How does a nanobody grip a site made mostly of loops? On L-fucose mutarotase, the surface in question mixes prolines and other nonpolar side chains with exposed backbone, small hydroxyl groups and charged arginines. A binder has to cover the greasy parts while giving the polar groups something in return for the water they lose.

Target sequence: MLKQRLIHPDILEALAAAGHGSKILITDGNYPASTRLGDNAGLVYLNLAPGMLSVTDVLKVILTAIPVEEAAVMEPETGPEPSIFNEFRALLPDVPLQAYNRFEFYEEASGPDTCLQIVTGEQRIYANLLLTIGVVA

Starting nanobody (VHH) sequence: DVQLVESGGGLVQAGGSLRLSCAASGFTSDSDDSYWGRQAPGKGREWVSGIEWYDDSTYYADSVKGRFTISRDNAKNTLYLQMNNLKPEDTALYYCARRPQDPDESDYWGQGTQVTVSS

Predicted starting complex, target first:
Amino acid sequence: MLKQRLIHPDILEALAAAGHGSKILITDGNYPASTRLGDNAGLVYLNLAPGMLSVTDVLKVILTAIPVEEAAVMEPETGPEPSIFNEFRALLPDVPLQAYNRFEFYEEASGPDTCLQIVTGEQRIYANLLLTIGVVA
Amino acid sequence: DVQLVESGGGLVQAGGSLRLSCAASGFTSDSDDSYWGRQAPGKGREWVSGIEWYDDSTYYADSVKGRFTISRDNAKNTLYLQMNNLKPEDTALYYCARRPQDPDESDYWGQGTQVTVSS
Repeated sequence: MLKQRLIHPDILEALAAAGHGSKILITDGNYPASTRLGDNAGLVYLNLAPGMLSVTDVLKVILTAIPVEEAAVMEPETGPEPSIFNEFRALLPDVPLQAYNRFEFYEEASGPDTCLQIVTGEQRIYANLLLTIGVVA
Repeated sequence: DVQLVESGGGLVQAGGSLRLSCAASGFTSDSDDSYWGRQAPGKGREWVSGIEWYDDSTYYADSVKGRFTISRDNAKNTLYLQMNNLKPEDTALYYCARRPQDPDESDYWGQGTQVTVSS
């Protein structure tokens, strides 16, 4: 076992091959993962059971391995902001959240820059997060 | 036929309390997030409070924090808003809403209940 937080072999491989401007998608349990996958993206399933793992559990681990310069969320059409966005801001205090509507989010997340899509069993609604890898200083 | 029916509005003096109810019927799932919004005359809609289905996470607009409490009773399919220490600025038509887990479904809205706070 590696002496670091991130030990998943397929996630490590994808991140090691990624670079500045590459994107990482972490999805909730209802995201259309197999049908909205970008041409360059690896697909990793972590959804063993409902609620296991959460998107924020995965995010905490991913953040130990990469710098993030942009973050995007899927915005609901109407109503207040999902509460999970505040949890994302707490984990990404220097990175503002960019909101896309549902179909804009699918287009951004399935674009050529997305190198990794991680599927969770997250049960909260609108809990999808698209990260853009920054520069290691 | 899905339906959201608000009740419990009325006229109250400043400093008073009201409890709003929102009865839901015809819904096939209890996995929706629930919200209260309000609209004062000549103003846009403001989201007041919400409660999320999975973990009961709540939020409150800054203008109502510490005075309003959202709750729900899933067995009765009813959402509540306890409004304490009411102010004239709280005068509005109050709506309940549901955000479905299925993103292909539009949010559902009630017709609203009027709350009027006299000074």

Every structure and binding outcome here comes from computation rather than experiment. Residues are numbered sequentially along each chain, not by an antibody scheme. Each step makes one or more swaps in the binder and is compared with the parent, the best design so far.

Would R99P disrupt binding to the target? The binder's Arg99, in CDR3, rests against target Pro76 and Tyr126 and hydrogen-bonds to the backbone of Thr78 and Pro80.

Result: Yes, predicted binding is severely disrupted, and the starting design remains the parent. The variant cannot be placed reliably. Proline has neither arginine's reach nor its hydrogen-bond donors, which probably leaves the target loop without a partner.

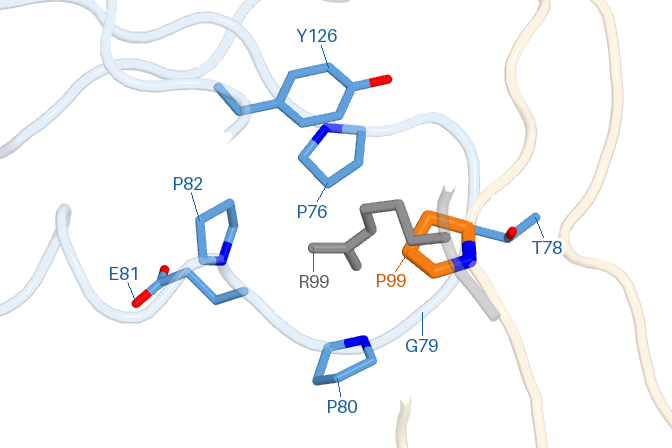
R99P is laid onto the parent's pose near target Pro76, Thr78, Pro80 and Tyr126, with the old side chain gray, the new one orange and target residues blue. Only one of the repeated predictions is pictured each time, with dashes for its possible hydrogen bonds; the discussion ignores those that don't recur across predictions.

What is the verdict on Y54R/D107T? The binder's Tyr54, in CDR2, lies against target Gln123 and Arg124, while its Asp107, in CDR3, hydrogen-bonds to target Thr78.

Result: Detrimental to predicted binding, with no trustworthy pose. The new arginine may be repelled by target Arg124, and threonine may serve Thr78 less well, but the two effects cannot be separated.

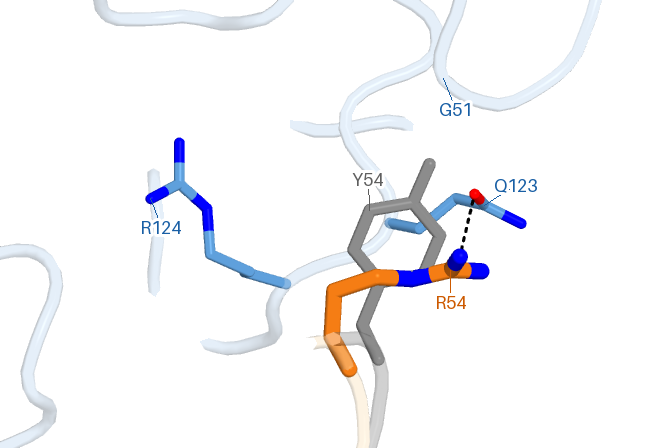
Y54R is shown with target Gly51, Gln123 and Arg124.

Is R99P/S106A better, worse or tied with the parent? It replaces binder Arg99, which bonds to the target's loop backbone, and CDR3's Ser106, which has no lasting contact with the target.

Result: Much worse in the prediction, and no clear binding position emerges. R99P alone has a similarly large cost, so this step says little about S106A.

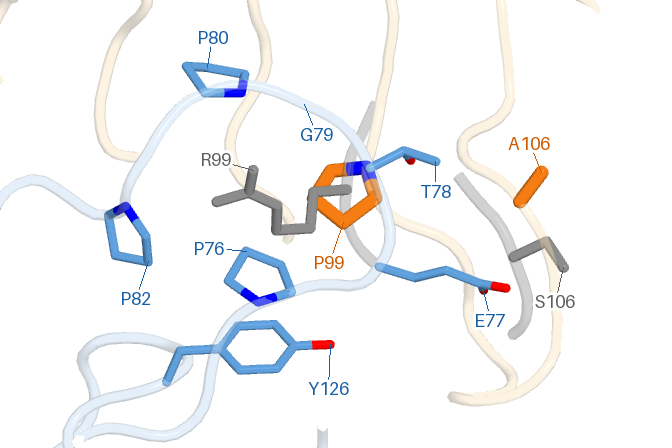
R99P/S106A is laid onto the parent's pose beside target Pro76, Thr78, Pro80 and Tyr126.

What consequence does E52F have for binding? The binder's Glu52, in CDR2, sits against target Ser83 and hydrogen-bonds to both its side chain and its backbone.

Result: Predicted binding becomes far weaker, and the pose is uncertain. A carboxylate can accept hydrogen bonds from a hydroxyl and a backbone amide at once. Phenylalanine offers nothing comparable, and its bulk may also fit poorly.

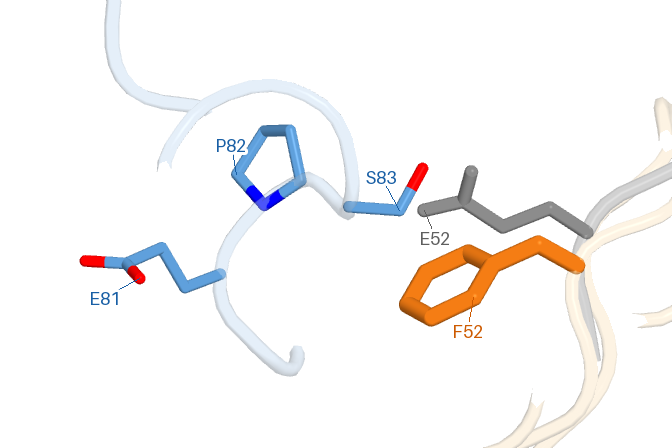
E52F is shown with target Glu81, Pro82 and Ser83.

Does S31R improve or worsen binding? The binder's Ser31, in CDR1, only grazes target Ile125.

Result: It improves predicted binding, and the S31R variant becomes the parent. Arg31 brushes target Gln123 as well as Ile125. Its longer reach may help, though such faint contacts do not fully explain the gain.

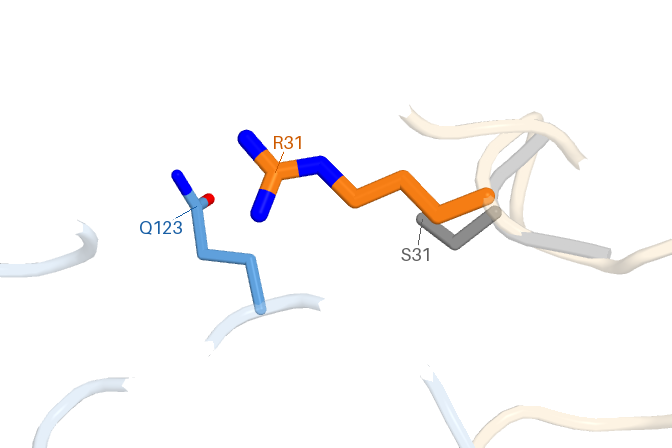
S31R is shown with target Gln123.

Would Y54L disrupt binding? This swap removes the binder's tyrosine ring from its place against target Gln123 and Arg124.

Result: Yes, modelled binding is badly disrupted, and no dependable pose remains. Because the swap stands alone, it suggests that hydrophobic bulk is not enough here. Tyrosine's flat, polar-tipped ring may suit these long polar side chains better than branched leucine does.

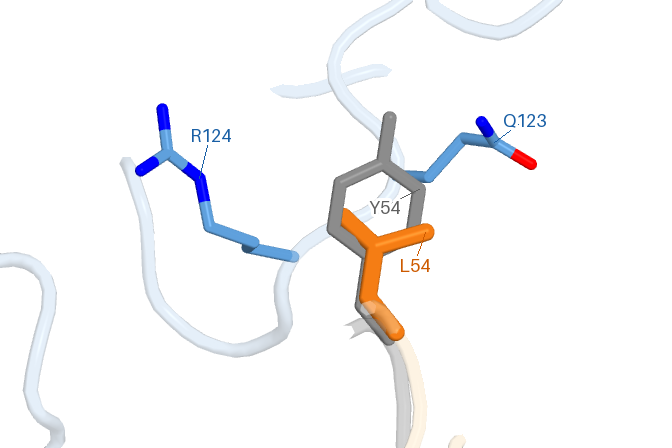
Y54L is shown with target Gln123 and Arg124.

What is the verdict on Y54D/S57H? In the binder's CDR2, Tyr54 leans on target Gln123 and Arg124, and Ser57 makes glancing contact with target Ser83.

Result: Detrimental, as computed, so neither swap is kept. His57 settles against target Ser83, but Asp54 finds no stable partner, and binder Trp53 loses its contact with target Ile125. The lost packing plausibly outweighs what histidine adds.

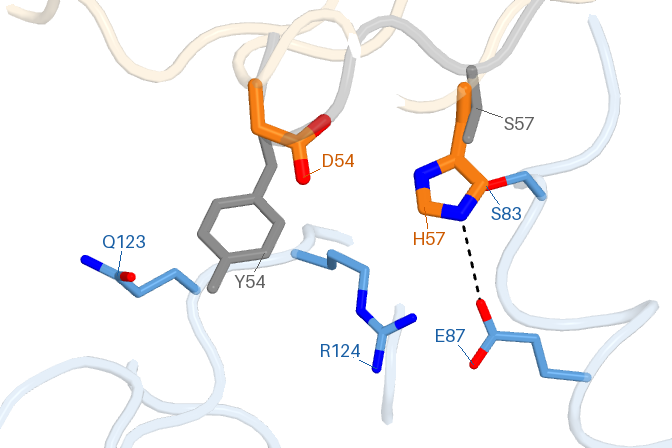
Y54D/S57H is shown with target Ser83, Glu87, Gln123 and Arg124.

Does R99G/P103L rate as better, worse or a tie? The binder's Arg99 touches target Pro76 and Tyr126 and bonds to the backbone of Thr78 and Pro80. Its Pro103, also in CDR3, meets target Arg102 through packing and a backbone hydrogen bond.

Result: Worse by a wide predicted margin, with no convincing placement. Glycine removes the side chain at position 99, and both swaps could loosen CDR3. The loss fits the earlier Arg99 swaps, although P103L may contribute.

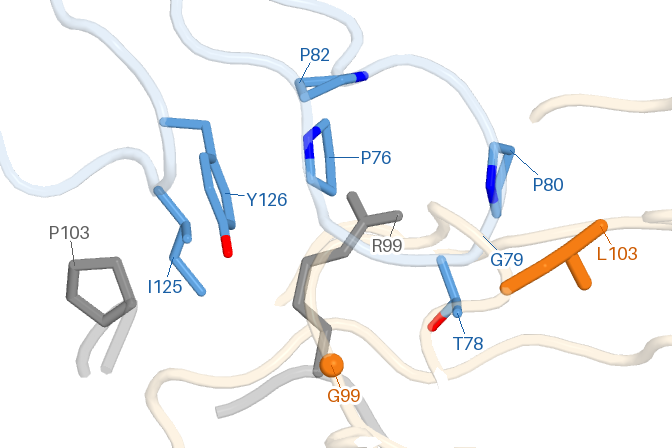
R99G/P103L is laid onto the parent's pose near target Pro76, Thr78, Pro80, Ile125 and Tyr126.

What does Y59K/R99Y do to binding? The binder's Tyr59, in CDR2, rests on target Pro80, while its Arg99 bonds to the backbone of that same loop and contacts target Pro76 and Tyr126.

Result: Binding is expected to become much weaker, and the model settles on no firm pose. Tyrosine is large but cannot reproduce arginine's array of hydrogen-bond donors. That is a likely cause, with the share of Y59K unknown.

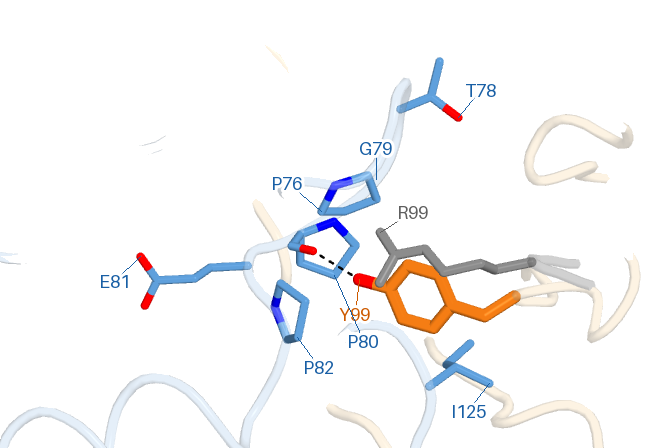
R99Y is shown with target Pro76, Thr78, Pro80 and Ile125.

Does Y35F/Q101P improve or worsen binding? In the parent, Tyr35 of CDR1 lies against target Gly79 and Pro80, and Gln101 of CDR3 against target Ile125.

Result: It improves computed binding, and both swaps join S31R in the new parent. Phe35 keeps the contact with target Pro80, Pro101 keeps that with Ile125, and binder Pro103 now reaches target Met74. Proline may stiffen CDR3 in a useful shape, but neither swap is tested alone.

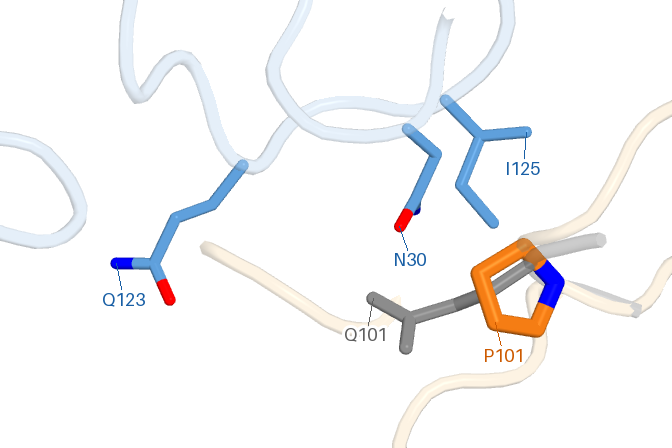
Q101P is shown with target Asn30, Gln123 and Ile125.

Would Y54S/Y59F disrupt binding? The binder's Tyr54 contacts target Gln123 and Arg124, and its Tyr59 contacts target Pro80.

Result: Yes, predicted binding suffers, and the parent stays. Ser54 and Phe59 touch the same target residues as the tyrosines they replace, and binder Arg99 adds a contact with target Ile125. These contacts do not explain the drop, though little serine presumably covers less surface than a ring.

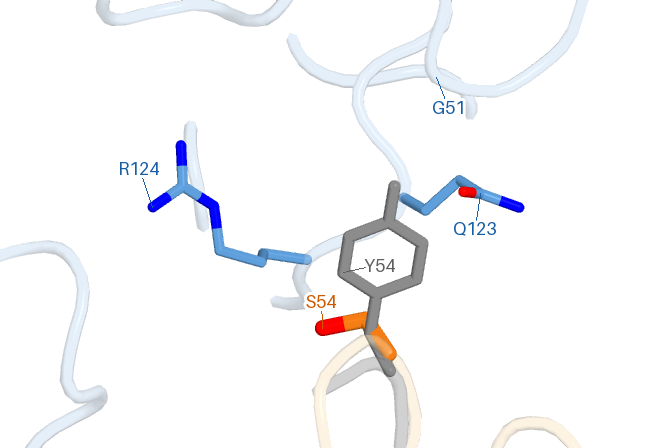
Y54S is shown with target Gly51, Gln123 and Arg124.

What is the verdict on W53I/D104W? The binder's Trp53, in CDR2, covers target Gln123 and Ile125 and hydrogen-bonds to the Gln123 backbone. Its Asp104, in CDR3, forms a salt bridge with target Arg102 and a hydrogen bond with Tyr106.

Result: Strongly detrimental in the model, which gives no reliable arrangement. Isoleucine lacks tryptophan's ring NH, and tryptophan lacks aspartate's charge. Either loss could account for the outcome.

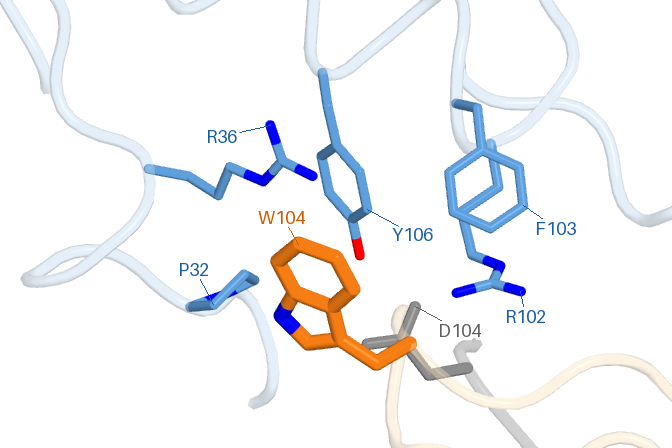
D104W is shown with target Arg36, Arg102, Phe103 and Tyr106.

Is Y54L better, worse or a tie now that the parent carries Phe35 and Pro101? The binder's Tyr54 still sits against target Gln123 and Arg124.

Result: Far worse by prediction, again without a credible pose. The same outcome in two parents suggests that the preference for tyrosine over leucine is local to this patch.

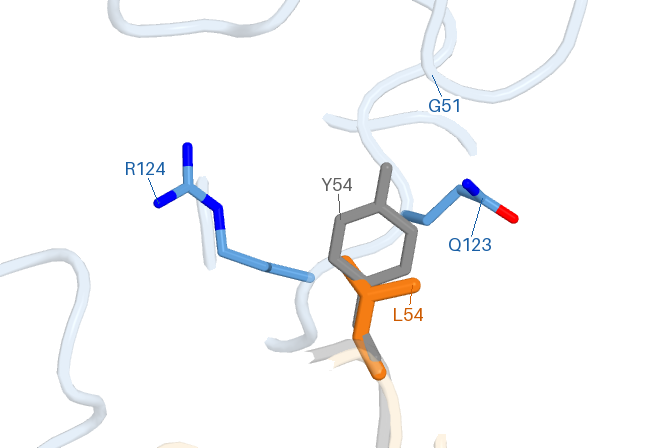
Y54L is shown with target Gly51, Gln123 and Arg124.

What consequence does Y59W/D104F have for binding? The binder's Tyr59 lies on target Pro80, and its Asp104 pairs with the charge of target Arg102 and hydrogen-bonds to Tyr106.

Result: Modelled binding becomes weaker, so the swaps are dropped. Trp59 stays on target Pro80, and Phe104 presses against target Arg102, Phe103 and Tyr106. Binder Arg99 and Pro103 gain packing against target Pro80 and Arg102 respectively, while binder Trp47 and Glu52 lose theirs against target Thr78 and Ser83. The added nonpolar contact may not repay the lost salt bridge and hydrogen bond, although the larger Trp59 could also be responsible.

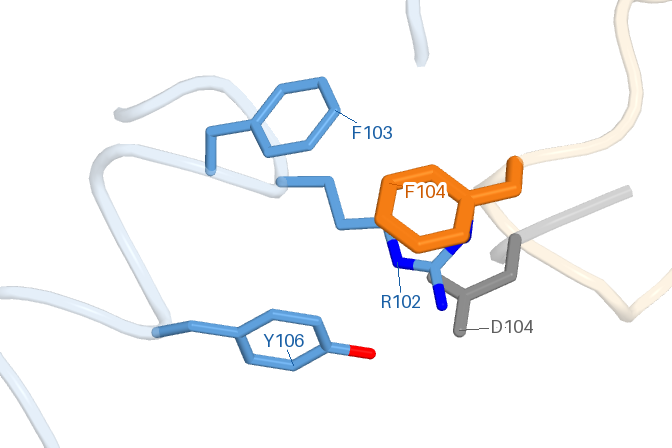
D104F is shown with target Arg102, Phe103 and Tyr106.

Does F35Y/Y59N improve or worsen binding? The binder's Phe35 and Tyr59 both rest against target Pro80.

Result: It improves predicted binding, and both swaps are kept. The restored Tyr35 hydrogen-bonds to target Thr78 and covers Gly79 and Pro80, while Asn59 hydrogen-bonds to the backbone of target Glu81. Binder Trp47 loses its contact with Thr78. The new polar bonds probably outweigh the lost packing, though neither swap can take the credit alone.

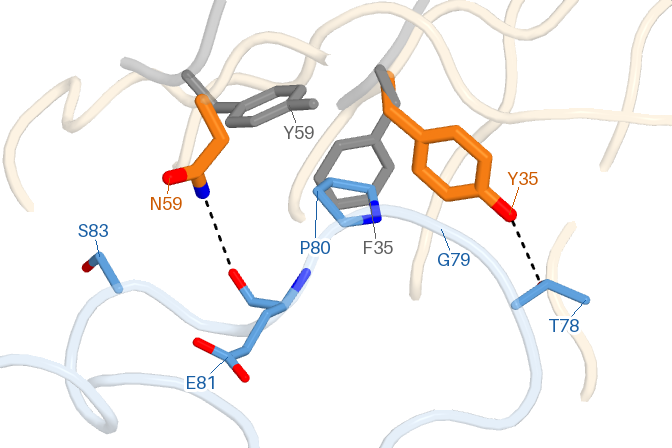
F35Y/Y59N is shown with target Thr78, Gly79, Pro80, Glu81 and Ser83.

Which design ranks highest overall? It is the variant from this last step, which differs from the start by S31R/Y59N/Q101P. Its predicted binding is far better than the starting design's, and its interface is modelled with moderate confidence.

Final sequence: DVQLVESGGGLVQAGGSLRLSCAASGFTSDRDDSYWGRQAPGKGREWVSGIEWYDDSTNYADSVKGRFTISRDNAKNTLYLQMNNLKPEDTALYYCARRPPDPDESDYWGQGTQVTVSS

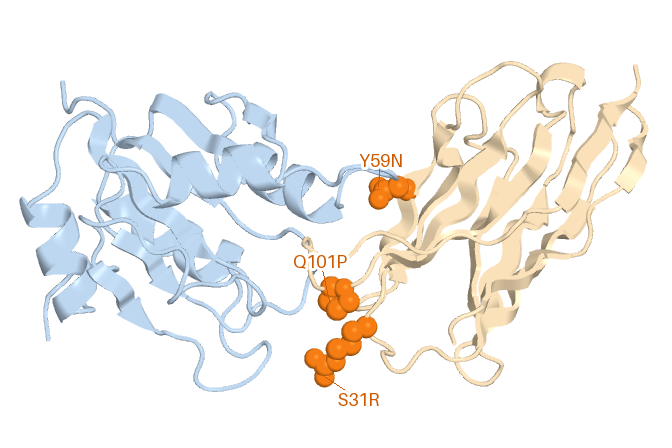
The final complex has the target in pale blue and the binder in pale orange, with the side chains changed by S31R/Y59N/Q101P as orange spheres.

What does this target want from a binder? Along the target stretch from Pro76 to Ser83, the predictions favor hydrogen-bonding side chains backed by rings. Binder Arg99 and Asn59 engage the backbone, Glu52 holds target Ser83, and Tyr35 and Asp107 bond to target Thr78, with framework Trp47 and Trp109 packed alongside.

Around target Gln123 to Ile125, they favor the binder's aromatic Trp53 and Tyr54, with Asp33 and Pro101 against Ile125. The long binder Arg31, the only swap to help on its own, hydrogen-bonds to Gln123 in the final model. At target Arg102 and Tyr106, the favored partner is the binder's acidic Asp104, next to Pro103, which also covers target Met74 and Tyr126.

The clearest things to avoid in the binder are proline at 99, phenylalanine at 52 and leucine at 54, each predicted to be very costly alone. Every variant that replaces Arg99 or Tyr54 ranks below its parent. Replacing Trp53 or putting an aromatic at 104 also looks unfavorable, though that evidence comes only from paired swaps.